Mutating a minibinder against excinuclease ABC subunit C

Target, bacterial excinuclease ABC subunit C: MITQMQEKQIRSGSIAGWWVYLLRLKDNSLYCGITNDPERRLKQHNQGTASRYTRTRLPAQMVFKAPCPDRPAALKLEKQIKGLKKIQKEIMVKSGRLPTFLSEAK

Starting binder: MSEVERLKEEALKKAVRLSEEVKKRRLSVRAKKKRLKRRFWRLDDILRDRLGSKYTEVELDRILQDYHDKIFDLYEEFKEEVEEEEEEENQ

Co-folded model of the target and the binder:
């Protein structure tokens, strides 16, 4: 029992439970998604079994990720990131950080 | 069970059947992998069409994430099995 819970936590590498991420695709575009296991999700994308959009633009590389406390928070942040201009997303990738106005809680 | 969950379950049953069918083909391991992946995306297209036009592709990707998790597991199992069969044949 305890071993199964530890294995899930170790495989995810996060106690937060959820992540928002960006993938760099073959056509140089960025794809935004959420997951509870970034390593597994990247493998799913590169297997061609995760998204209709990404499967025709492989290989994909995870170039940004940010932890979220739960799935609702990840969904909200995903929506906000999808609304950003490409240059703002590129700044996120280069800096490794969310824009200040998204990282502040209201 | 909701209609969305029923349709996902039906698609998964078909995916399992397709995996078994492709394993039995006289094809190289590479060709088996390519064929099953193509069949899985055809199932995905059918599933999205049956769910209807009321969802965006992003919403469908989110709705189907647990289905895609199961497809991923099935494909990984398939790869292990066909690779083991090739190794046994080469002994």
């Amino acid at each position: 029992m305890i071993t199964q819970m530890q294995e899930k936590q170790i495989r995810s590498g996060s106690i937060a439970g959820w992540w928002v991420y960006l993938l760099r695709l073959k056509d140089n575009s960025l794809y935004c998604g959420i997951t509870n296991d970034p390593e597994r999700r990247l493998k799913q994308h590169n297997q061609g079994t995760a998204s209709r959009y990404t499967r025709t633009r492989l290989p994909a590389q995870m170039v940004f990720k940010a932890p979220c406390p739960d799935r609702p928070a990840a969904l909200k942040l995903e929506k906000q990131i999808k609304g950003l201009k490409k240059i703002q997303k590129e700044i996120m990738v280069k800096s490794g950080r969310l824009p200040t106005f998204l990282s502040e809680a209201k | 069970m909701s209609e969305v969950e029923r349709l996902k379950e039906e698609a998964l049953k078909k995916a399992v059947r397709l995996s078994e069918e492709v394993k039995k083909r006289r094809l190289s391991v590479r060709a088996k992998k390519k064929r099953l992946k193509r069949r899985f995306w055809r199932l995905d297209d059918i599933l999205r069409d049956r769910l209807g036009s009321k969802y965006t592709e992003v919403e469908l990707d989110r709705i189907l994430q647990d289905y895609h998790d199961k497809i991923f597991d099935l494909y990984e199992e398939f790869k292990e099995e066909v690779e083991e069969e090739e190794e046994e044949e080469n002994q």

None of these binders was made or tested, so every structure and binding effect below is a prediction.

1. D45L replaced an acid in the binder's helix 2. The starting binder had no reliable placement on the target, so D45 had no known partners. The mutation produced weaker predicted binding. The placement stayed uncertain, leaving no contacts to explain the loss.

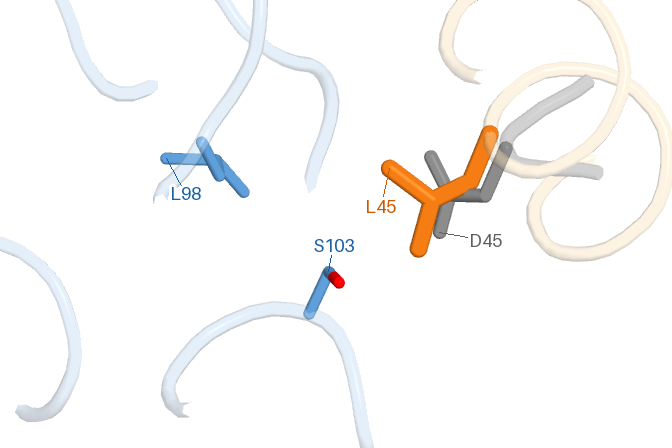
D45L near target L98 and S103, with the old binder overlaid on the new pose (old side chain gray, new one orange, target residues blue). Each close-up shows one of several predicted models, with close polar atoms joined by dashes; the description keeps to bonds found in a majority of the models.

2. F72K put a positive charge in helix 3 of the starting binder, where the phenylalanine's partners were also unknown. The modelled grip loosened. Again no dependable complex emerged, so the starting binder was kept.

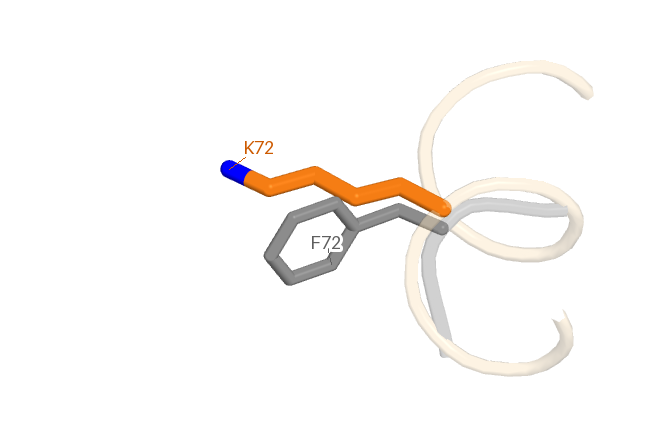
F72K with the old binder overlaid on the new pose and no target residue close enough to draw.

3. D73N+Y75I changed two more helix 3 residues with no assignable contacts. The target was predicted to be bound better, and this became the best design so far. A credible pose appeared, with I75 against target Q47 and N73 just reaching target R40. Isoleucine may have fitted better than the larger tyrosine, but neither mutation was tried alone.

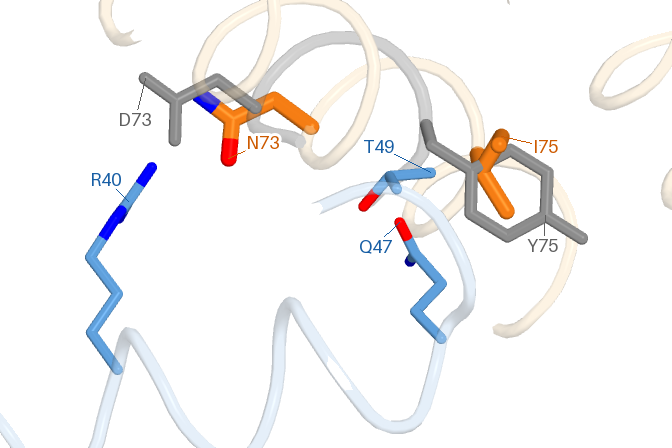
D73N+Y75I with target R40, Q47 and T49.

4. R48Y+D61M altered R48 in helix 2, which lay against target R52 despite their like charges, and D61 in helix 3, which grazed target Y31. Predicted affinity fell sharply, and the pose became unreliable. Removing a repulsion should in principle help, so I suspected the loss of the small acid at 61, though this pair could not establish that.

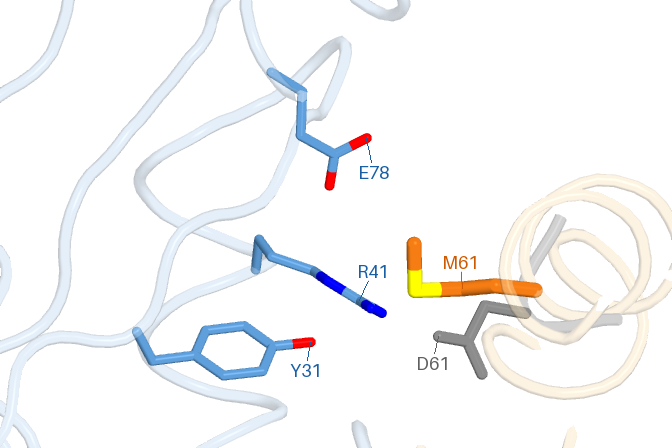
D61M overlaid on the earlier pose, with target Y31, R41 and E78.

5. E57L+I75E removed a helix 3 acid that skimmed target R52 and put a charge where I75 met target Q47. The result was much weaker predicted binding, with no trustworthy placement. Losing an acid near an arginine or losing the nonpolar contact could each have been responsible.

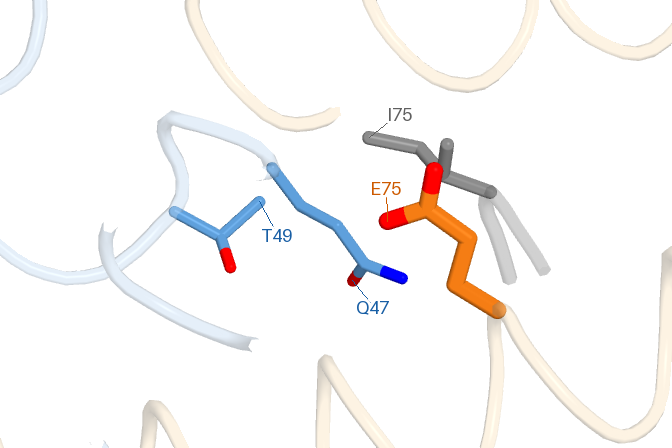
I75E with target Q47 and T49.

6. W41Y+R62Y came next. In helix 2, W41 hydrogen-bonded to the backbone of target G48 and lay against T49, S51, R52 and R55; in helix 3, R62 only brushed target R71, L75 and E78. The computed grip tightened, and both mutations were carried forward. Y41 rested on target G48 and R55, while Y62 met target W18, I34 and R71, hydrogen-bonding to the last. Binder D45 and D49 gained salt bridges to target R55 and R52 respectively, and binder R48 bonded to the target's A50 backbone. The smaller ring at 41 may have let helix 2 settle closer.

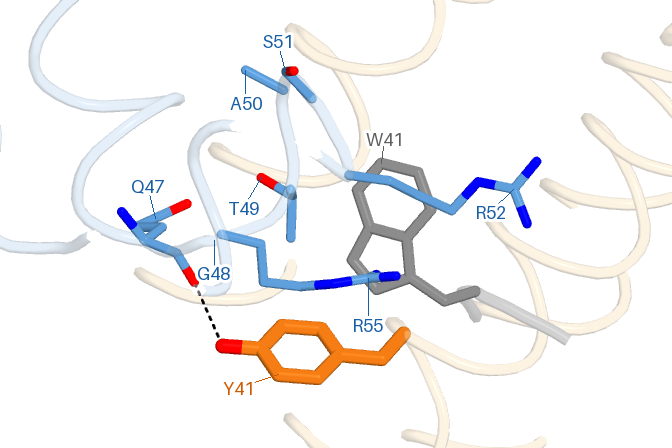
W41Y with target Q47 through R52, and R55.

7. E57H+D69E+F72E+I75M changed four helix 3 residues. E57 had a salt bridge to target R52, D69 held target R40 and Q44, F72 covered target K43, Q44 and Q47, and I75 touched Q47. The target was expected to be bound worse than by the best design so far. The binder shifted to another pose: E69 kept R40 and Q44 and added target T35 and R41, E72 paired with target R41, and H57 and M75 had no consistent partners. The new polar contacts apparently did not repay the lost packing and salt bridge.

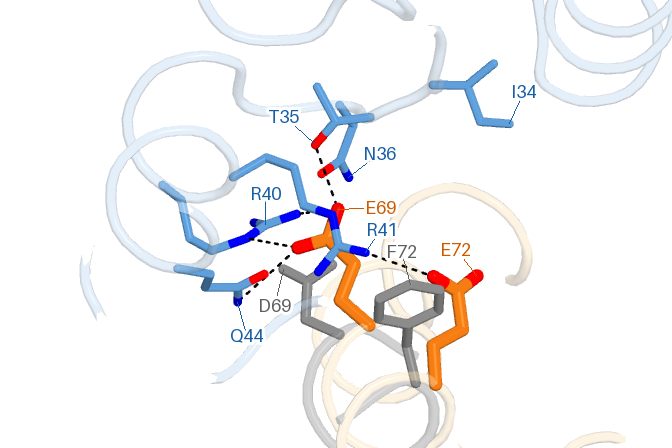
D69E+F72E near target T35, R40, R41 and Q44, with the old binder overlaid on the new pose.

8. D61W+H68V replaced two polar residues in helix 3. D61 hydrogen-bonded to target Y31 and, through backbone, to R41; H68 bonded to target R41 and the T49 backbone. Predicted affinity dropped steeply, and no convincing pose remained. Valine's side chain cannot hydrogen-bond and tryptophan is far larger than aspartate, so both were plausible causes.

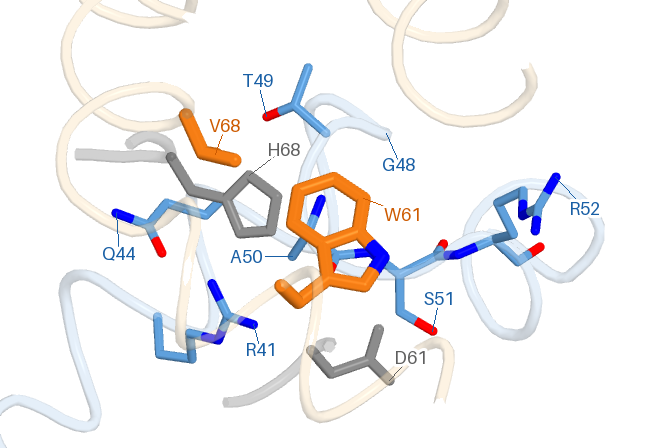
D61W+H68V overlaid on the earlier pose, with target R41, Q44 and G48 through R52.

9. E76Y replaced a helix 3 glutamate that hydrogen-bonded to target Q47. It left predicted binding about the same and was not kept. Y76 found no lasting partner, suggesting that the original bond was worth little.

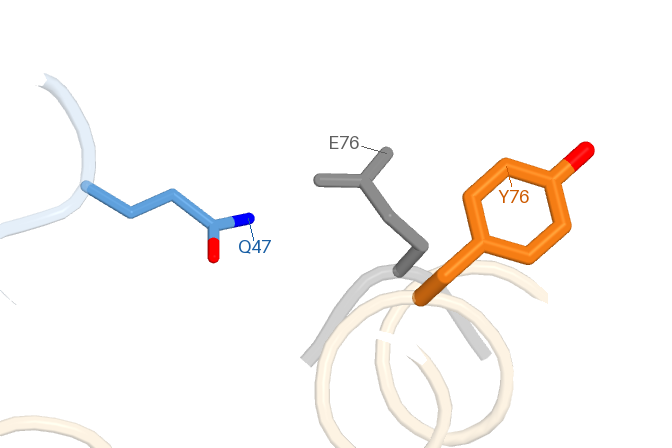
E76Y with target Q47.

10. Y41W+D61E+Q65D+H68R restored the tryptophan where Y41 met target G48 and R55, and changed three polar helix 3 residues. Besides the D61 and H68 bonds described above, Q65 bonded to target T35 and the I34 backbone and leaned on R41. The modelled grip loosened greatly, and the placement became uncertain. An arginine at 68, beside target R41, was one suspect, but four mutations left the cause open.

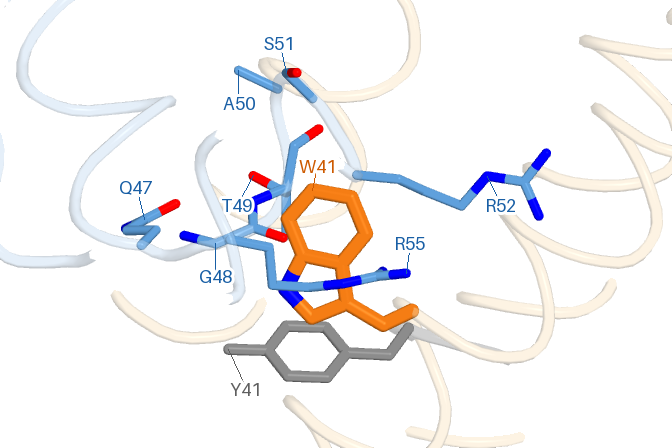
Y41W overlaid on the earlier pose, with target Q47 through R52, and R55.

11. K37T+D44N+Q65D+I75T touched both helices. In helix 2, K37 grazed target Q47, and D44 grazed target T49, R52 and R55; Q65 and I75 had the contacts already described. The target was predicted to be bound far worse, with no dependable pose. Neutralizing an acid near two arginines and shrinking I75 may both have hurt, and the part played by D65 could not be separated out.

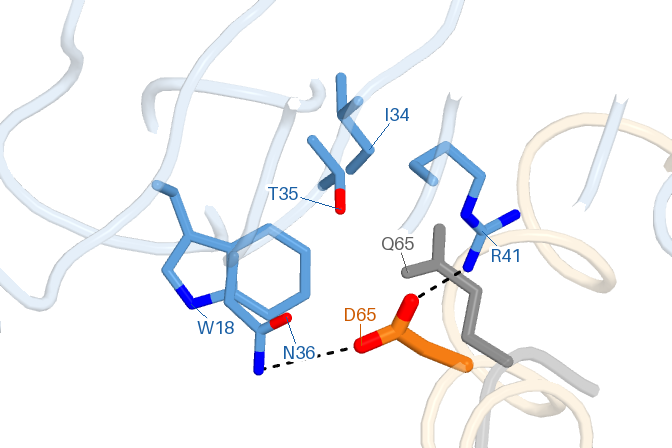
Q65D with target W18, I34, T35, N36 and R41.

12. K37F+D45R+F72V+I75L changed three residues around target Q47, and reversed the charge of D45, which bridged target R52 and R55. There was a large loss of predicted affinity, and the binder could not be placed reliably. R45 would have faced two like charges, and valine would have covered less surface than F72, though neither effect was isolated.

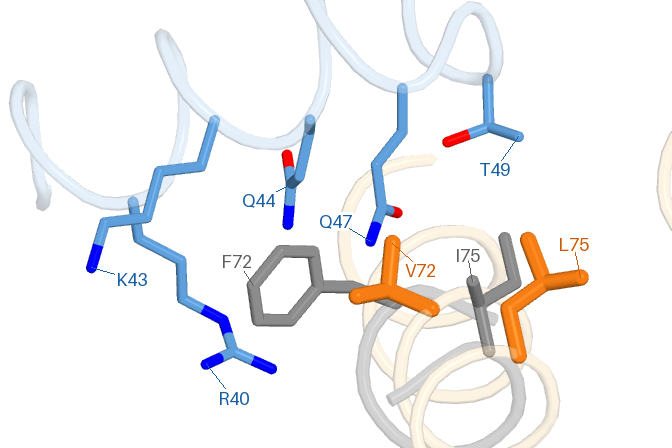
F72V+I75L overlaid on the earlier pose, with target R40, K43, Q44, Q47 and T49.

13. V58S replaced a helix 3 valine that sat against target K82. It produced much tighter predicted binding and became the best design so far. S58 hydrogen-bonded to K82, while binder I71 lost contact with target T49. A hydroxyl probably suited the lysine's charged tip better than methyl groups did, although one bond hardly explained so large a gain.

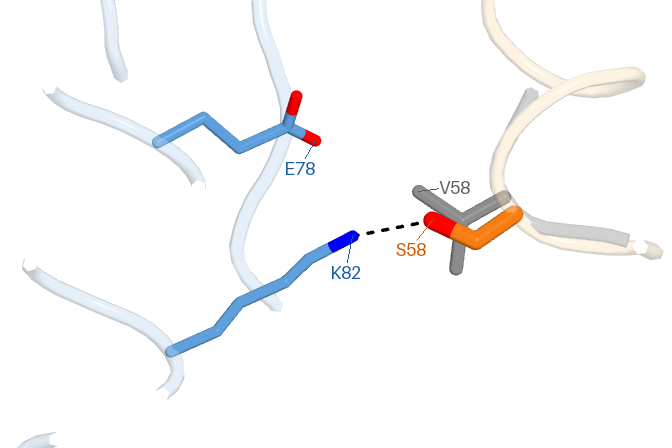
V58S with target E78 and K82.

14. Q65L+H68K replaced the glutamine bonded to target I34 and T35 and the histidine bonded to target R41 and T49. The computed grip loosened markedly. L65 lay against target W18 and R41 without hydrogen bonds, K68 kept only the bond to the T49 backbone, and binder D61 lost its backbone bond to R41. The likely problem was that target R41 now had a nonpolar neighbour and a positive one in place of polar partners.

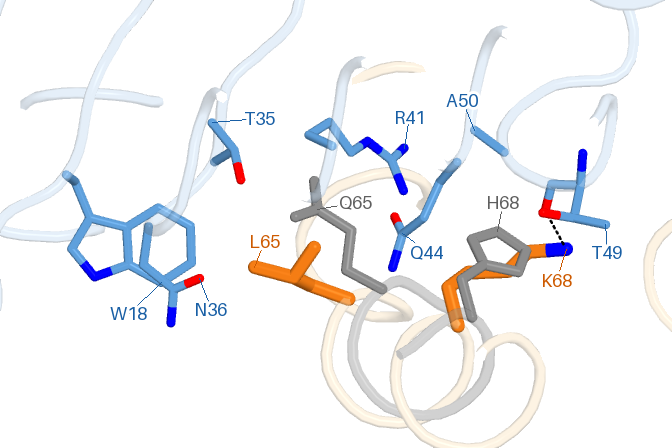
Q65L+H68K with target W18, T35, R41, T49 and A50.

15. R48Y+Y62R+Q65D+H68N changed the same two polar residues, along with R48, which bonded to the target's A50 backbone beside R52, and Y62, which lay on target W18, I34, R71 and L75. The target was predicted to be bound better, and all four were carried forward. Y48 lay along target R52 and bonded to its backbone, free of the old repulsion. R62 paired with target E78 and bonded to Y31, despite nearby R41 and K82. D65 bridged target R41 and R71, and N68 made backbone-mediated bonds with target Q44 and A50. Binder I71 regained target T49 and E76 paired with target K43, while D61 and D69 each lost a backbone bond. Better charge matching probably helped overall. R48Y and Q65D had both appeared in losing designs, so their value seemed to depend on the accompanying residues.

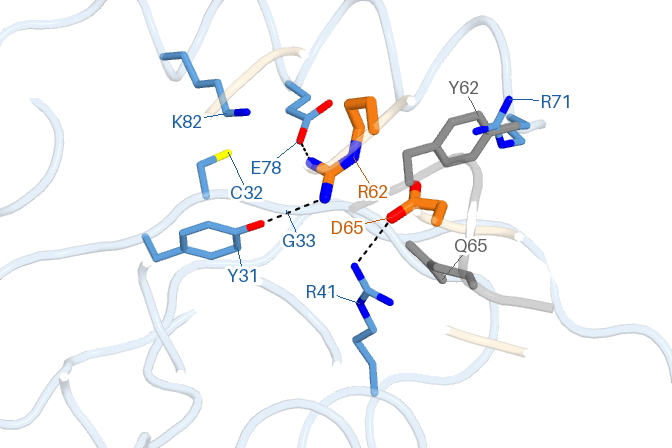
Y62R+Q65D with target Y31, R41, R71, E78 and K82.

16. E57N+F72Y neutralized the acid paired with target R52 and added a hydroxyl to the ring covering target R40, K43, Q44 and Q47. Predicted affinity fell a long way. Y72 kept those neighbours, but N57 scarcely reached R52. Binder Y48 also lost its bond to R52, and E76 its salt bridge to target K43. Weakened attraction to R52 was a plausible cause, but the hydroxyl may have contributed.

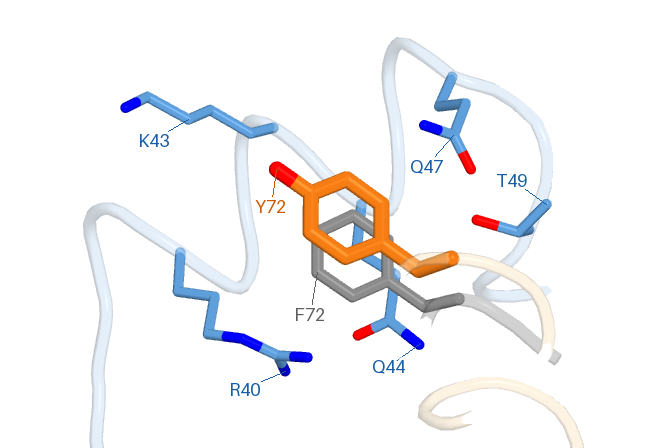
F72Y with target R40, K43, Q44, Q47 and T49.

17. E76N removed the acid that now engaged both target K43 and Q47. Predicted binding was essentially unaltered, and E76 was retained. N76 only brushed Q47, and binder D61 gained contact with target Y31. As with E76Y, this position seemed to contribute little, even when it formed a salt bridge.

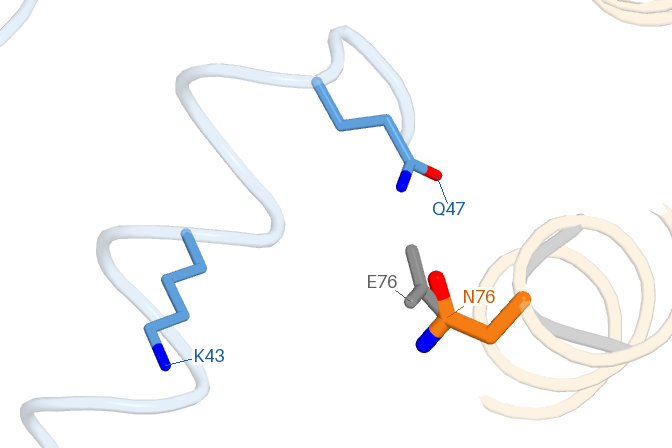
E76N with target K43 and Q47.

18. R62I replaced the arginine that engaged target Y31, L75 and E78. The modelled grip loosened. I62 kept only the L75 contact, and binder N68 lost its backbone bond to target Q44. Both arginine and tyrosine had offered reach and a hydrogen-bonding tip here, and isoleucine probably suffered for having neither.

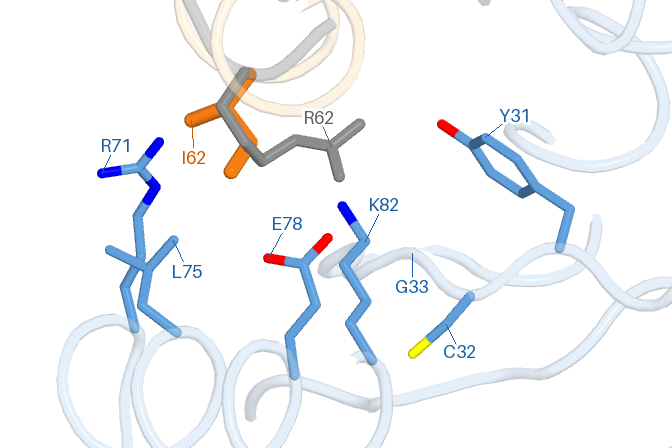
R62I with target Y31, R71, L75, E78 and K82.

The best overall was design 15, with a confidently modelled interface and far better predicted binding than the start. It carried W41Y+R48Y+V58S+Q65D+H68N+D73N+Y75I, with position 62 back at its original arginine.

Final binder: MSEVERLKEEALKKAVRLSEEVKKRRLSVRAKKKRLKRRFYRLDDILYDRLGSKYTESELDRILDDYNDKIFNLIEEFKEEVEEEEEEENQ

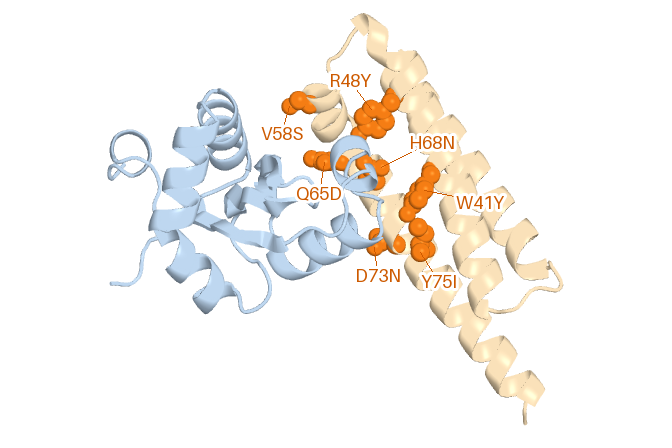
The final complex, with the target pale blue, the binder pale orange and side chains that differ from the start as orange spheres.

On this strongly basic target surface, the predictions favored well-placed acids on the binder: D44, D45, D49 and E57 around target R52 and R55, D65 between target R41 and R71, and D69 at target R40. They favored small polar residues at binder 58, 61 and 68, facing target K82, Y31 and the T49–A50 loop respectively. Packing came from binder Y41 and Y48 along the target's G48–R55 stretch, and from F72 and I75 around target Q47. Binder 62 did best with a long side chain able to hydrogen-bond, while 76 tolerated both substitutions tried.

The predictions argued against removing the acid at binder 57, enlarging D61, putting a positive charge at 45 or 68, or replacing F72 or I75. Most of that evidence came from combined mutations. The cleanest single-position lessons were serine over valine at 58 and arginine over isoleucine at 62.